Editing a minibinder against a DUF4143 domain-containing protein

The target is a DUF4143 domain-containing protein, and the sequence used may cover just one domain of it. The binding site spans helix, strand and loop residues, including the C-terminal tail. The binder is a 64-residue miniprotein that meets it mainly with two helices.

Target sequence: MGMNTESYINDLNSFGYLFEALCVHELKAYAMMYDGKVMHYRDGDGNEIDAVAEFPDGKWGAFEMKTGAHEIDEGARSLLKMDTKIRDQENGRPPEFLCVICGMTDAAYRRDDGVYVIPPTVLGP

Starting binder: SMSEESQKRFAKMIKGIFRRGYRELKRRGYSEEEIKRRVKRVARKVIKTMNEDGFKVDEEDFFP

The predicted pose of the binder on its target:
């Protein structure tokens, strides 16, 4: 089934997929400037992260894309759950950054748990 | 604690997201004045947040 932007602009689920895809595209392009790769992360423990950026020196960071501000806490929990799992592994390296990119907010801040919240400028009112 | 190299990587990727946002608003037909106002408002908040953590970014990093 093919979807196009105009057909699904008013469909929240379709809009979320489009927003995520655009953000991932930009993250991949800019990570390449540092020879970085951006990948979707999924494991057998129910962790799923929209974009994990990893660089040749083994350092990494992760992003969750959310459309609504009410989803920021959920995105942060997902990132922190993955962080906890990786830190518990013998050879796990903690992330350099964890970030929620939230489309429907104009607030930018760092949460008390260390997760960044960064708005893109596209999806605001 | 984010290493200096990771700060550069993170800032660059966030800059890319902002540049995509600028282009999208332009494609939607917003005036240059409205686009600059929207982008500047949000970028100032991001810059403040990043610089409080030791990043060295300014508004020129986020405007075309």
């Amino acid at each position: 089934m093919g979807m196009n932007t105009e057909s699904y602009i008013n469909d929240l689920n379709s809009f979320g997929y489009l927003f995520e895809a655009l953000c991932v595209h930009e993250l991949k392009a800019y990570a390449m400037m540092y020879d970085g790769k951006v990948m979707h992360y999924r494991d057998g423990d129910g962790n799923e992260i929209d974009a994990v950026a990893e660089f040749p020196d083994g350092k990494w960071g992760a992003f969750e894309m959310k459309t609504g501000a009410h989803e920021i806490d959920e995105g942060a929990r997902s990132l922190l759950k993955m962080d906890t799992k990786i830190r518990d592994q013998e050879n796990g390296r903690p992330p350099e950054f964890l970030c929620v990119i939230c489309g429907m907010t104009d607030a930018a801040y760092r949460r008390d748990d260390g997760v960044y919240v960064i708005p893109p400028t596209v999806l605001g009112p | 604690s984010m290493s200096e190299e990771s700060q550069k990587r993170f800032a660059k990727m966030i800059k890319g997201i902002f540049r995509r946002g600028y282009r999208e608003l332009k494609r939607r037909g917003y005036s240059e004045e409205e686009i600059k106002r929207r982008v500047k408002r949000v970028a100032r908040k991001v810059i403040k947040t990043m610089n409080e953590d030791g990043f060295k970014v300014d508004e020129e990093d986020f405007f075309p």

Every structure and binding effect here is a computer prediction, not a measurement. All edits are to the binder, and each mutant is compared with the working design, the best one so far.

1. Q: What happens when valine 42, in the second helix, changes to phenylalanine? A: The mutant scores below the starting design, which stays the working design. Valine rests against the target's Pro119 and Thr121. The ring keeps both and reaches the target's Asp106, but binder Val46 loses the target's Ala108. A bulky, rigid side chain may crowd these loops.

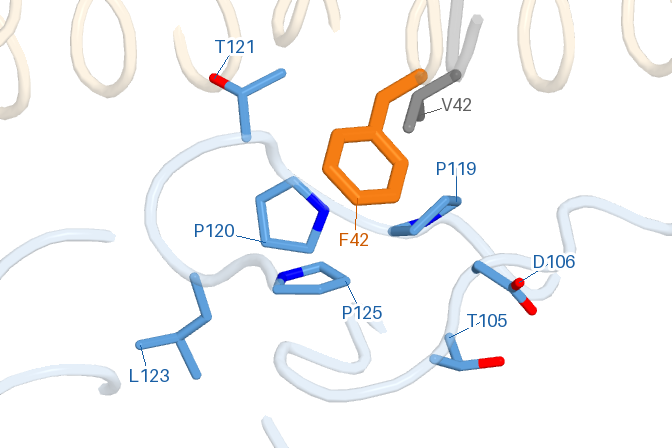
Valine 42 to phenylalanine near the target's Asp106, Pro119 and Thr121, with the old side chain gray, the new one orange and target residues blue. Only one of the repeated predictions is pictured each time, with dashes for its possible hydrogen bonds; a bond that most other predictions lack is treated as absent in the text.

2. Q: How does glycine 21 to valine, in the first helix, fare? A: This edit is expected to enhance affinity, and it enters the working design. Glycine only grazes the target's Thr121 and Val122, whereas valine nestles against the target's Phe15 and Pro120. Binder Arg28 also gains a salt bridge to the target's Asp11. Valine probably fills a nonpolar space that glycine leaves empty.

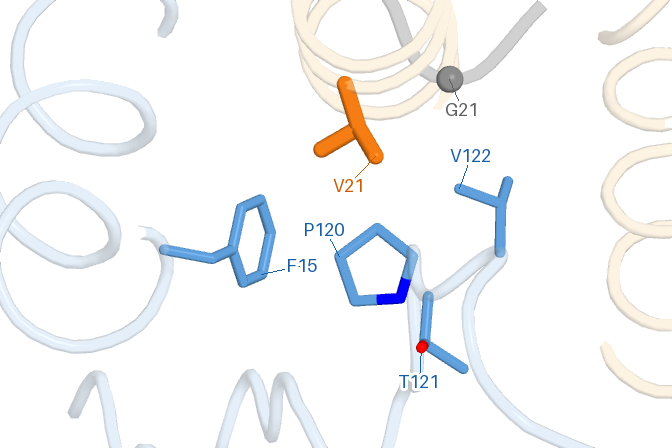
Glycine 21 to valine beside the target's Phe15, Pro120, Thr121 and Val122.

3. Q: What comes of combining isoleucine 17 to methionine, leucine 25 to alanine and arginine 41 to phenylalanine? A: The mutant scores far below the working design and is dropped. Ile17 had lain against the target's Cys23, Leu27 and Pro120, and Leu25 against its Val122 and Leu123, while Arg41 only brushed its Pro125. The mutant cannot be placed reliably on the target. Disturbed nonpolar packing is plausible, but no single edit can be blamed.

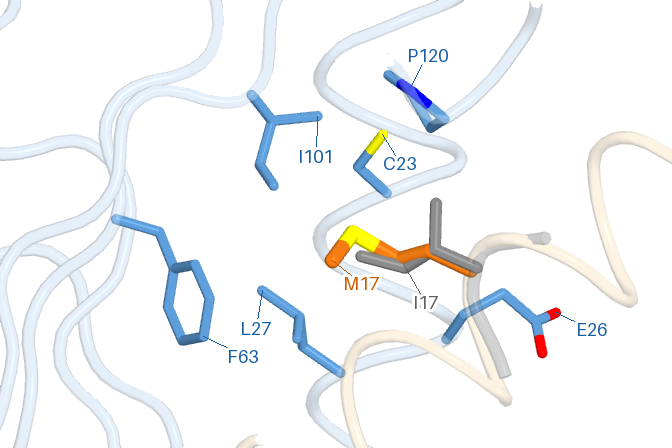
Isoleucine 17 to methionine among the target's Cys23, Leu27, Ile101 and Pro120.

4. Q: And serine 3 to asparagine, isoleucine 17 to arginine and leucine 25 to glutamate? A: Together they are expected to reduce affinity greatly, so none is kept. Again no trustworthy complex emerges. Ser3 had hydrogen-bonded to the target's Glu96, and the other edits put charges on the nonpolar contacts just described. Burying charge is costly, which could explain the result.

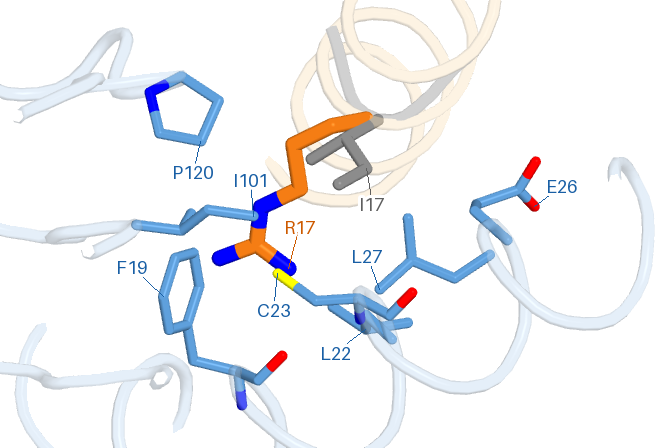
Isoleucine 17 to arginine, overlaid on the working design's pose, near the target's Cys23, Glu26, Leu27 and Pro120.

5. Q: What about methionine 2 to phenylalanine, valine 21 to tryptophan and arginine 28 to methionine? A: This mutant scores below the working design and is set aside. Phe2 keeps methionine's target partners, Glu96, Phe97 and Tyr116. Trp21 extends valine's contacts to the target's Phe19, Leu22, Thr121 and Leu123. Met28 touches the target's Thr5 but gives up arginine's salt bridge to Asp11 and hydrogen bond to Ser14. Either crowding or those lost polar links could be responsible.

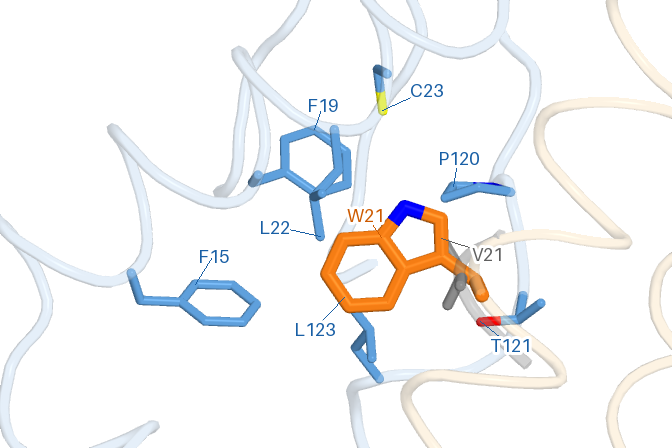
Valine 21 to tryptophan among the target's Phe15, Phe19, Leu22, Pro120 and Leu123.

6. Q: Where do lysine 12 to alanine, valine 42 to glutamine and threonine 49 to valine lead? A: The mutant scores above the working design, and all three edits carry forward. In the first helix, Ala12 sits against the target's Tyr34, which lysine only skimmed. In the second, Gln42 replaces valine's packing on the target's Pro119 with hydrogen bonds to the backbone of Pro119 and Thr121, and touches Val122. Val49 trades threonine's hydrogen bond to the target's Ala108 backbone for packing there, keeping Tyr109 and Tyr116. A flexible amide may suit exposed loop backbone, and valine the aromatic patch, but the credit cannot be divided.

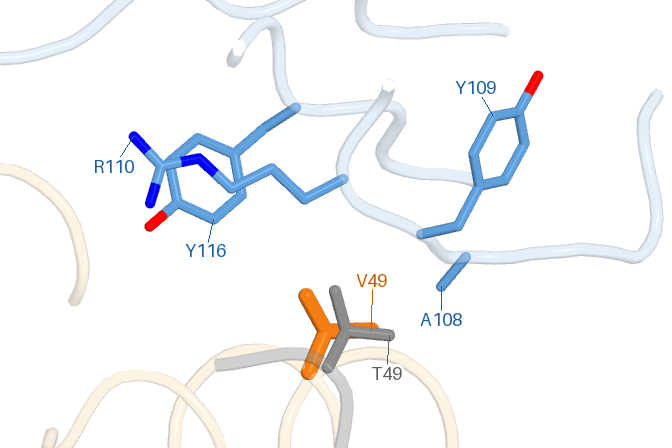
Threonine 49 to valine beside the target's Ala108, Tyr109, Arg110 and Tyr116.

7. Q: What does phenylalanine 10 to methionine do in the first helix? A: Predicted affinity hardly moves, and phenylalanine stays. Methionine retains the ring's contacts with the target's Phe97, Cys99 and Tyr116, losing Phe63. This pocket on the target's strands seems to accept a large nonpolar side chain without needing an aromatic one.

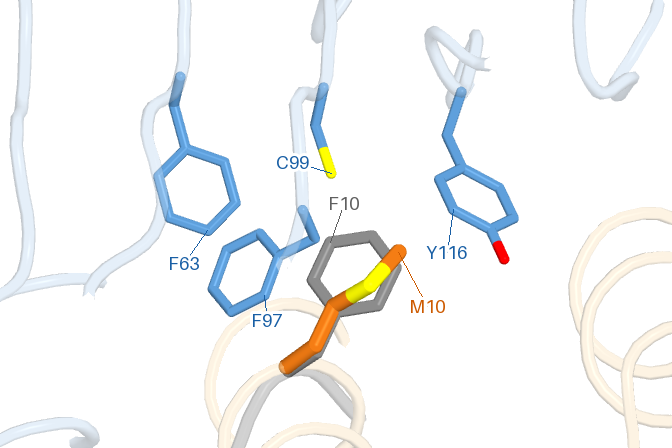
Phenylalanine 10 to methionine among the target's Phe63, Phe97, Cys99 and Tyr116.

8. Q: How does serine 3 to asparagine do alone, in the N-terminal loop? A: It scores level with the working design and is not adopted. Serine's hydrogen bonds to the target's Glu96 give way to glancing contact with Glu96 and Lys59. Those bonds appear dispensable, which points to positions 17 and 25 as the likelier trouble in mutant 4.

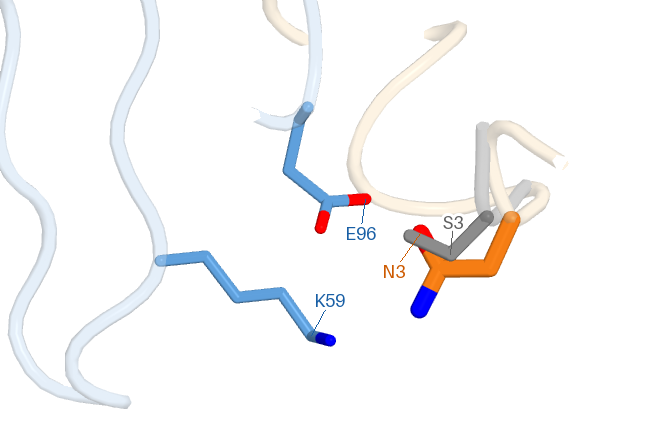
Serine 3 to asparagine near the target's Lys59 and Glu96.

9. Q: What follows from glutamate 5 to methionine, tyrosine 30 to histidine and glutamate 34 to aspartate? A: No real change in affinity is expected, so the working design stands. Met5 leans on the target's Tyr34, which glutamate scarcely reached. His30, in the loop between the binder's helices, keeps tyrosine's hydrogen bond to the target's Asp11 but loses the one to its Ser7 backbone. Asp34, like glutamate, only brushes the target's N-terminal stretch. These rim contacts may be interchangeable.

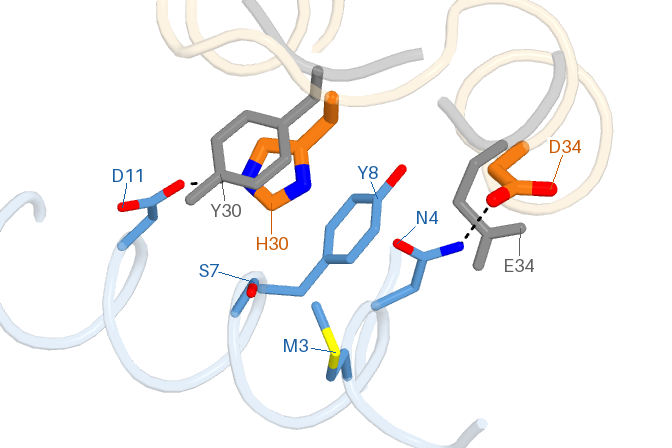
Tyrosine 30 to histidine and glutamate 34 to aspartate near the target's Met3, Asn4, Ser7, Tyr8 and Asp11.

10. Q: What is the effect of serine 31 to asparagine, in the same loop? A: The mutant scores about the same, and serine remains. Both residues make only faint contact with the target's Met1, so exchanging small polar side chains here probably matters little.

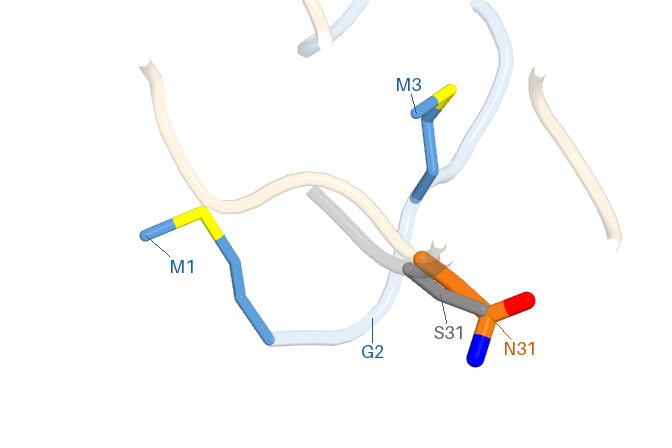
Serine 31 to asparagine near the target's Met1, Gly2 and Met3.

11. Q: How about glycine 16 to valine, in the first helix? A: Expected affinity is essentially unchanged, and the edit is left out. Glycine grazes the target's Glu26 and Tyr30, and valine rests on Glu26. Unlike position 21, this one faces a charged partner, which may offer a nonpolar side chain little.

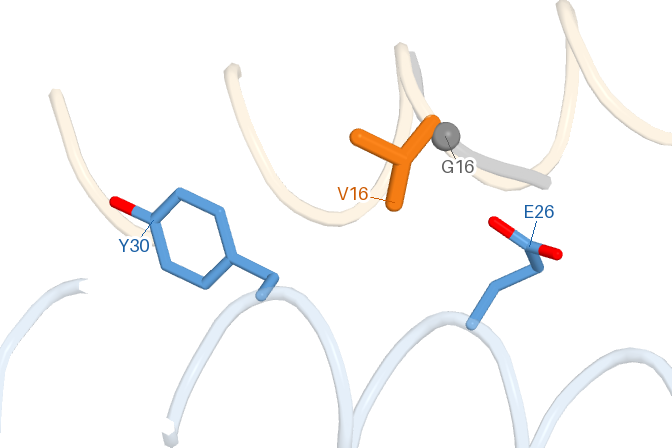
Glycine 16 to valine beside the target's Glu26 and Tyr30.

12. Q: What happens with arginine 19 to lysine, further along that helix? A: The mutant scores above the working design and replaces it. Both side chains are positive and only skim the target's Tyr30, and binder Arg28 loses its salt bridge to the target's Asp11. The contacts do not explain the gain.

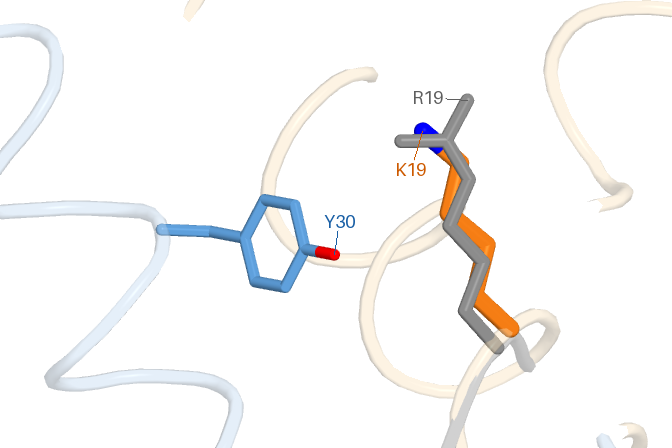
Arginine 19 to lysine near the target's Tyr30.

13. Q: What do glutamate 4 to lysine, methionine 13 to leucine and glutamate 60 to lysine do together? A: The score holds steady, and none carries forward. Positions 4 and 60 make no lasting target contact before or after. In the first helix, Leu13 keeps methionine's hold on the target's Leu27, Tyr30, Ala31 and Phe63, but misses Ala53, Phe55 and Phe97. The pocket apparently tolerates a shorter nonpolar residue, at least in this combination.

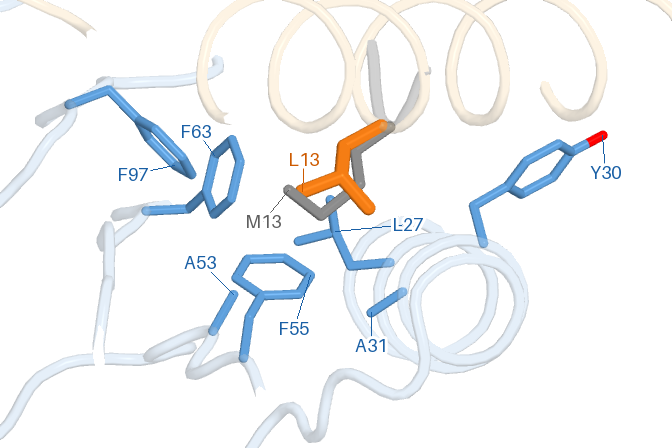
Methionine 13 to leucine among the target's Leu27, Tyr30, Ala31, Phe55, Phe63 and Phe97.

14. Q: And alanine 11 to isoleucine, aspartate 53 to alanine and valine 57 to alanine? A: A large reduction in affinity is expected, and the mutant is discarded. Positions 11 and 57 stay clear of the target. Near the end of the second helix, Ala53 still touches the target's Tyr116 but loses aspartate's hydrogen bond to it and salt bridge to Arg110. That loss is the leading suspect, though the other edits could disturb the binder's own fold.

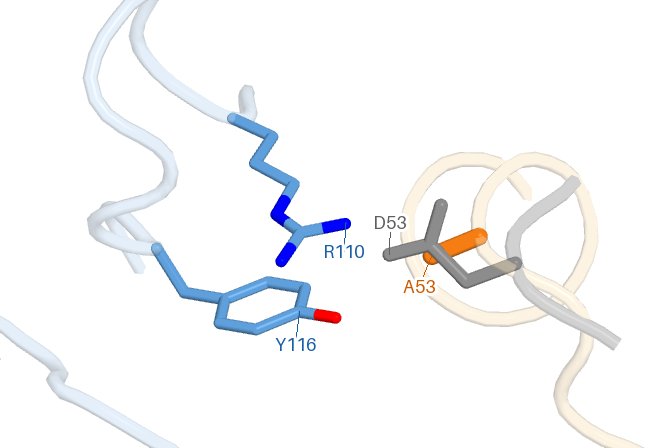
Aspartate 53 to alanine beside the target's Arg110 and Tyr116.

15. Q: How do phenylalanine 10 to tyrosine, isoleucine 17 to valine and valine 46 to isoleucine fare? A: They score below the working design, which is retained. Tyr10 leaves the target's Phe63, Cys99 and Tyr116 and hydrogen-bonds to its Glu96 and the backbone of Trp60 and Gly61. Val17 keeps isoleucine's partners, while Ile46 adds the target's Ala108 and Pro119 to valine's contact with Ile118. The hydroxyl may pull the ring out of its nonpolar pocket, although that edit is not tested alone.

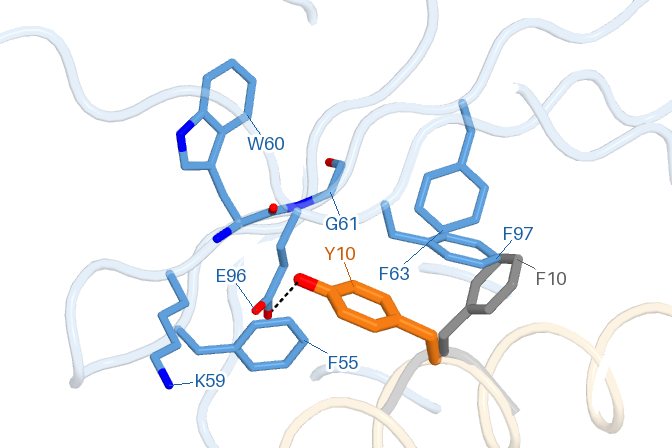
Phenylalanine 10 to tyrosine near the target's Phe55, Trp60, Gly61, Phe63, Glu96 and Phe97.

16. Q: What does isoleucine 14 to lysine, in the first helix, bring? A: It scores far below the working design, so isoleucine stays. Isoleucine lies against the target's Ile118, whereas the lysine mutant has no dependable bound position. This single edit suggests that the target's nonpolar strand surface cannot accommodate a charge here.

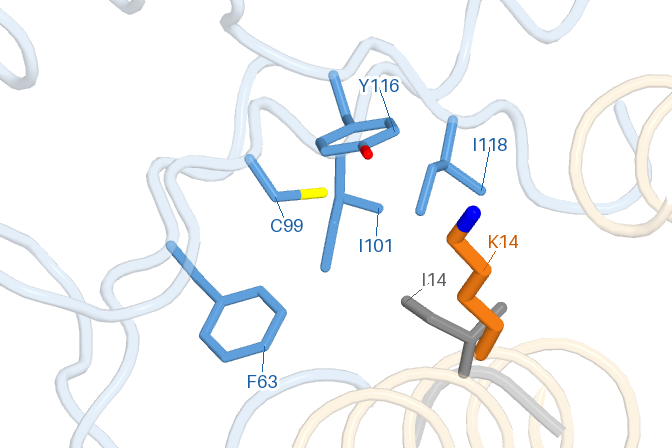
Isoleucine 14 to lysine among the target's Phe63, Cys99, Ile101, Tyr116 and Ile118.

17. Q: What results from serine 6 to alanine, early in the first helix? A: The two designs score alike, and serine is kept. Alanine still touches the target's Glu96 but cannot make serine's hydrogen bond. As with position 3, bonding to this glutamate seems to add little, perhaps because water competes for it.

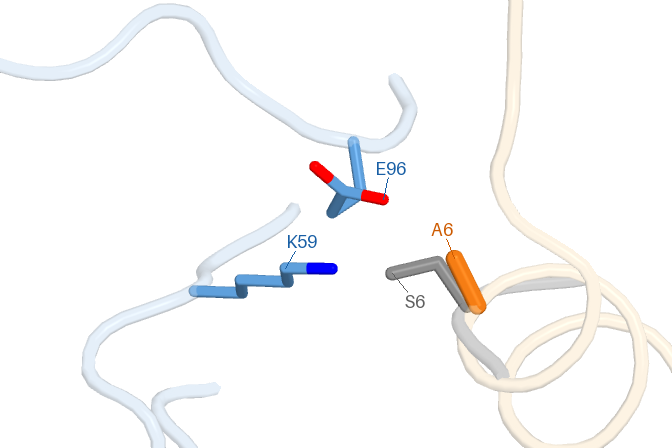
Serine 6 to alanine near the target's Lys59 and Glu96.

18. Q: What does valine 57 to alanine do by itself, in the C-terminal loop? A: It is expected to leave affinity about where it is, and is not taken up. Neither side chain makes steady contact with the target. The drop in mutant 14 therefore more likely comes from position 53 or 11.

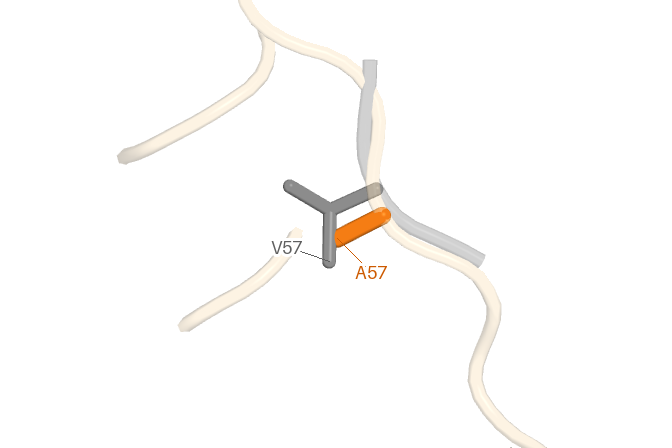
Valine 57 to alanine, with no target residue close enough to be drawn.

The best design is mutant 12, which scores far above the start and has a confidently predicted interface. It carries lysine 12 to alanine, arginine 19 to lysine, glycine 21 to valine, valine 42 to glutamine and threonine 49 to valine.

Final binder: SMSEESQKRFAAMIKGIFKRVYRELKRRGYSEEEIKRRVKRQARKVIKVMNEDGFKVDEEDFFP

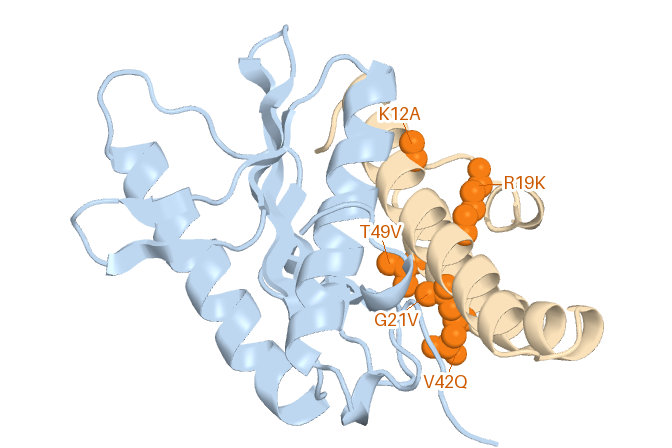
The whole final complex, with the target pale blue, the binder pale orange and side chains that differ from the start as orange spheres.

What does this target want? The predictions favor a nonpolar face on the binder's first helix: phenylalanine or methionine at 10 against the target's Phe97 and Tyr116, methionine or perhaps leucine at 13, isoleucine at 14 against its Ile118, and isoleucine at 17 and valine at 21 beside its Pro120. Single edits support the choices at 10, 14 and 21, and also an unexplained preference for lysine at 19.

On the second helix, they favor glutamine at 42 bonding to the target's tail backbone, valine at 49 by its Tyr109 and Tyr116, and aspartate at 53 paired with its Arg110, though this evidence comes from combined edits. Binder positions 3, 6, 16, 31 and 57 tolerate the edits tried.

The predictions argue against lysine at binder position 14 and phenylalanine at 42. Less certainly, they also disfavor charges at 17 and 25, tyrosine at 10, tryptophan at 21 and loss of the acid at 53.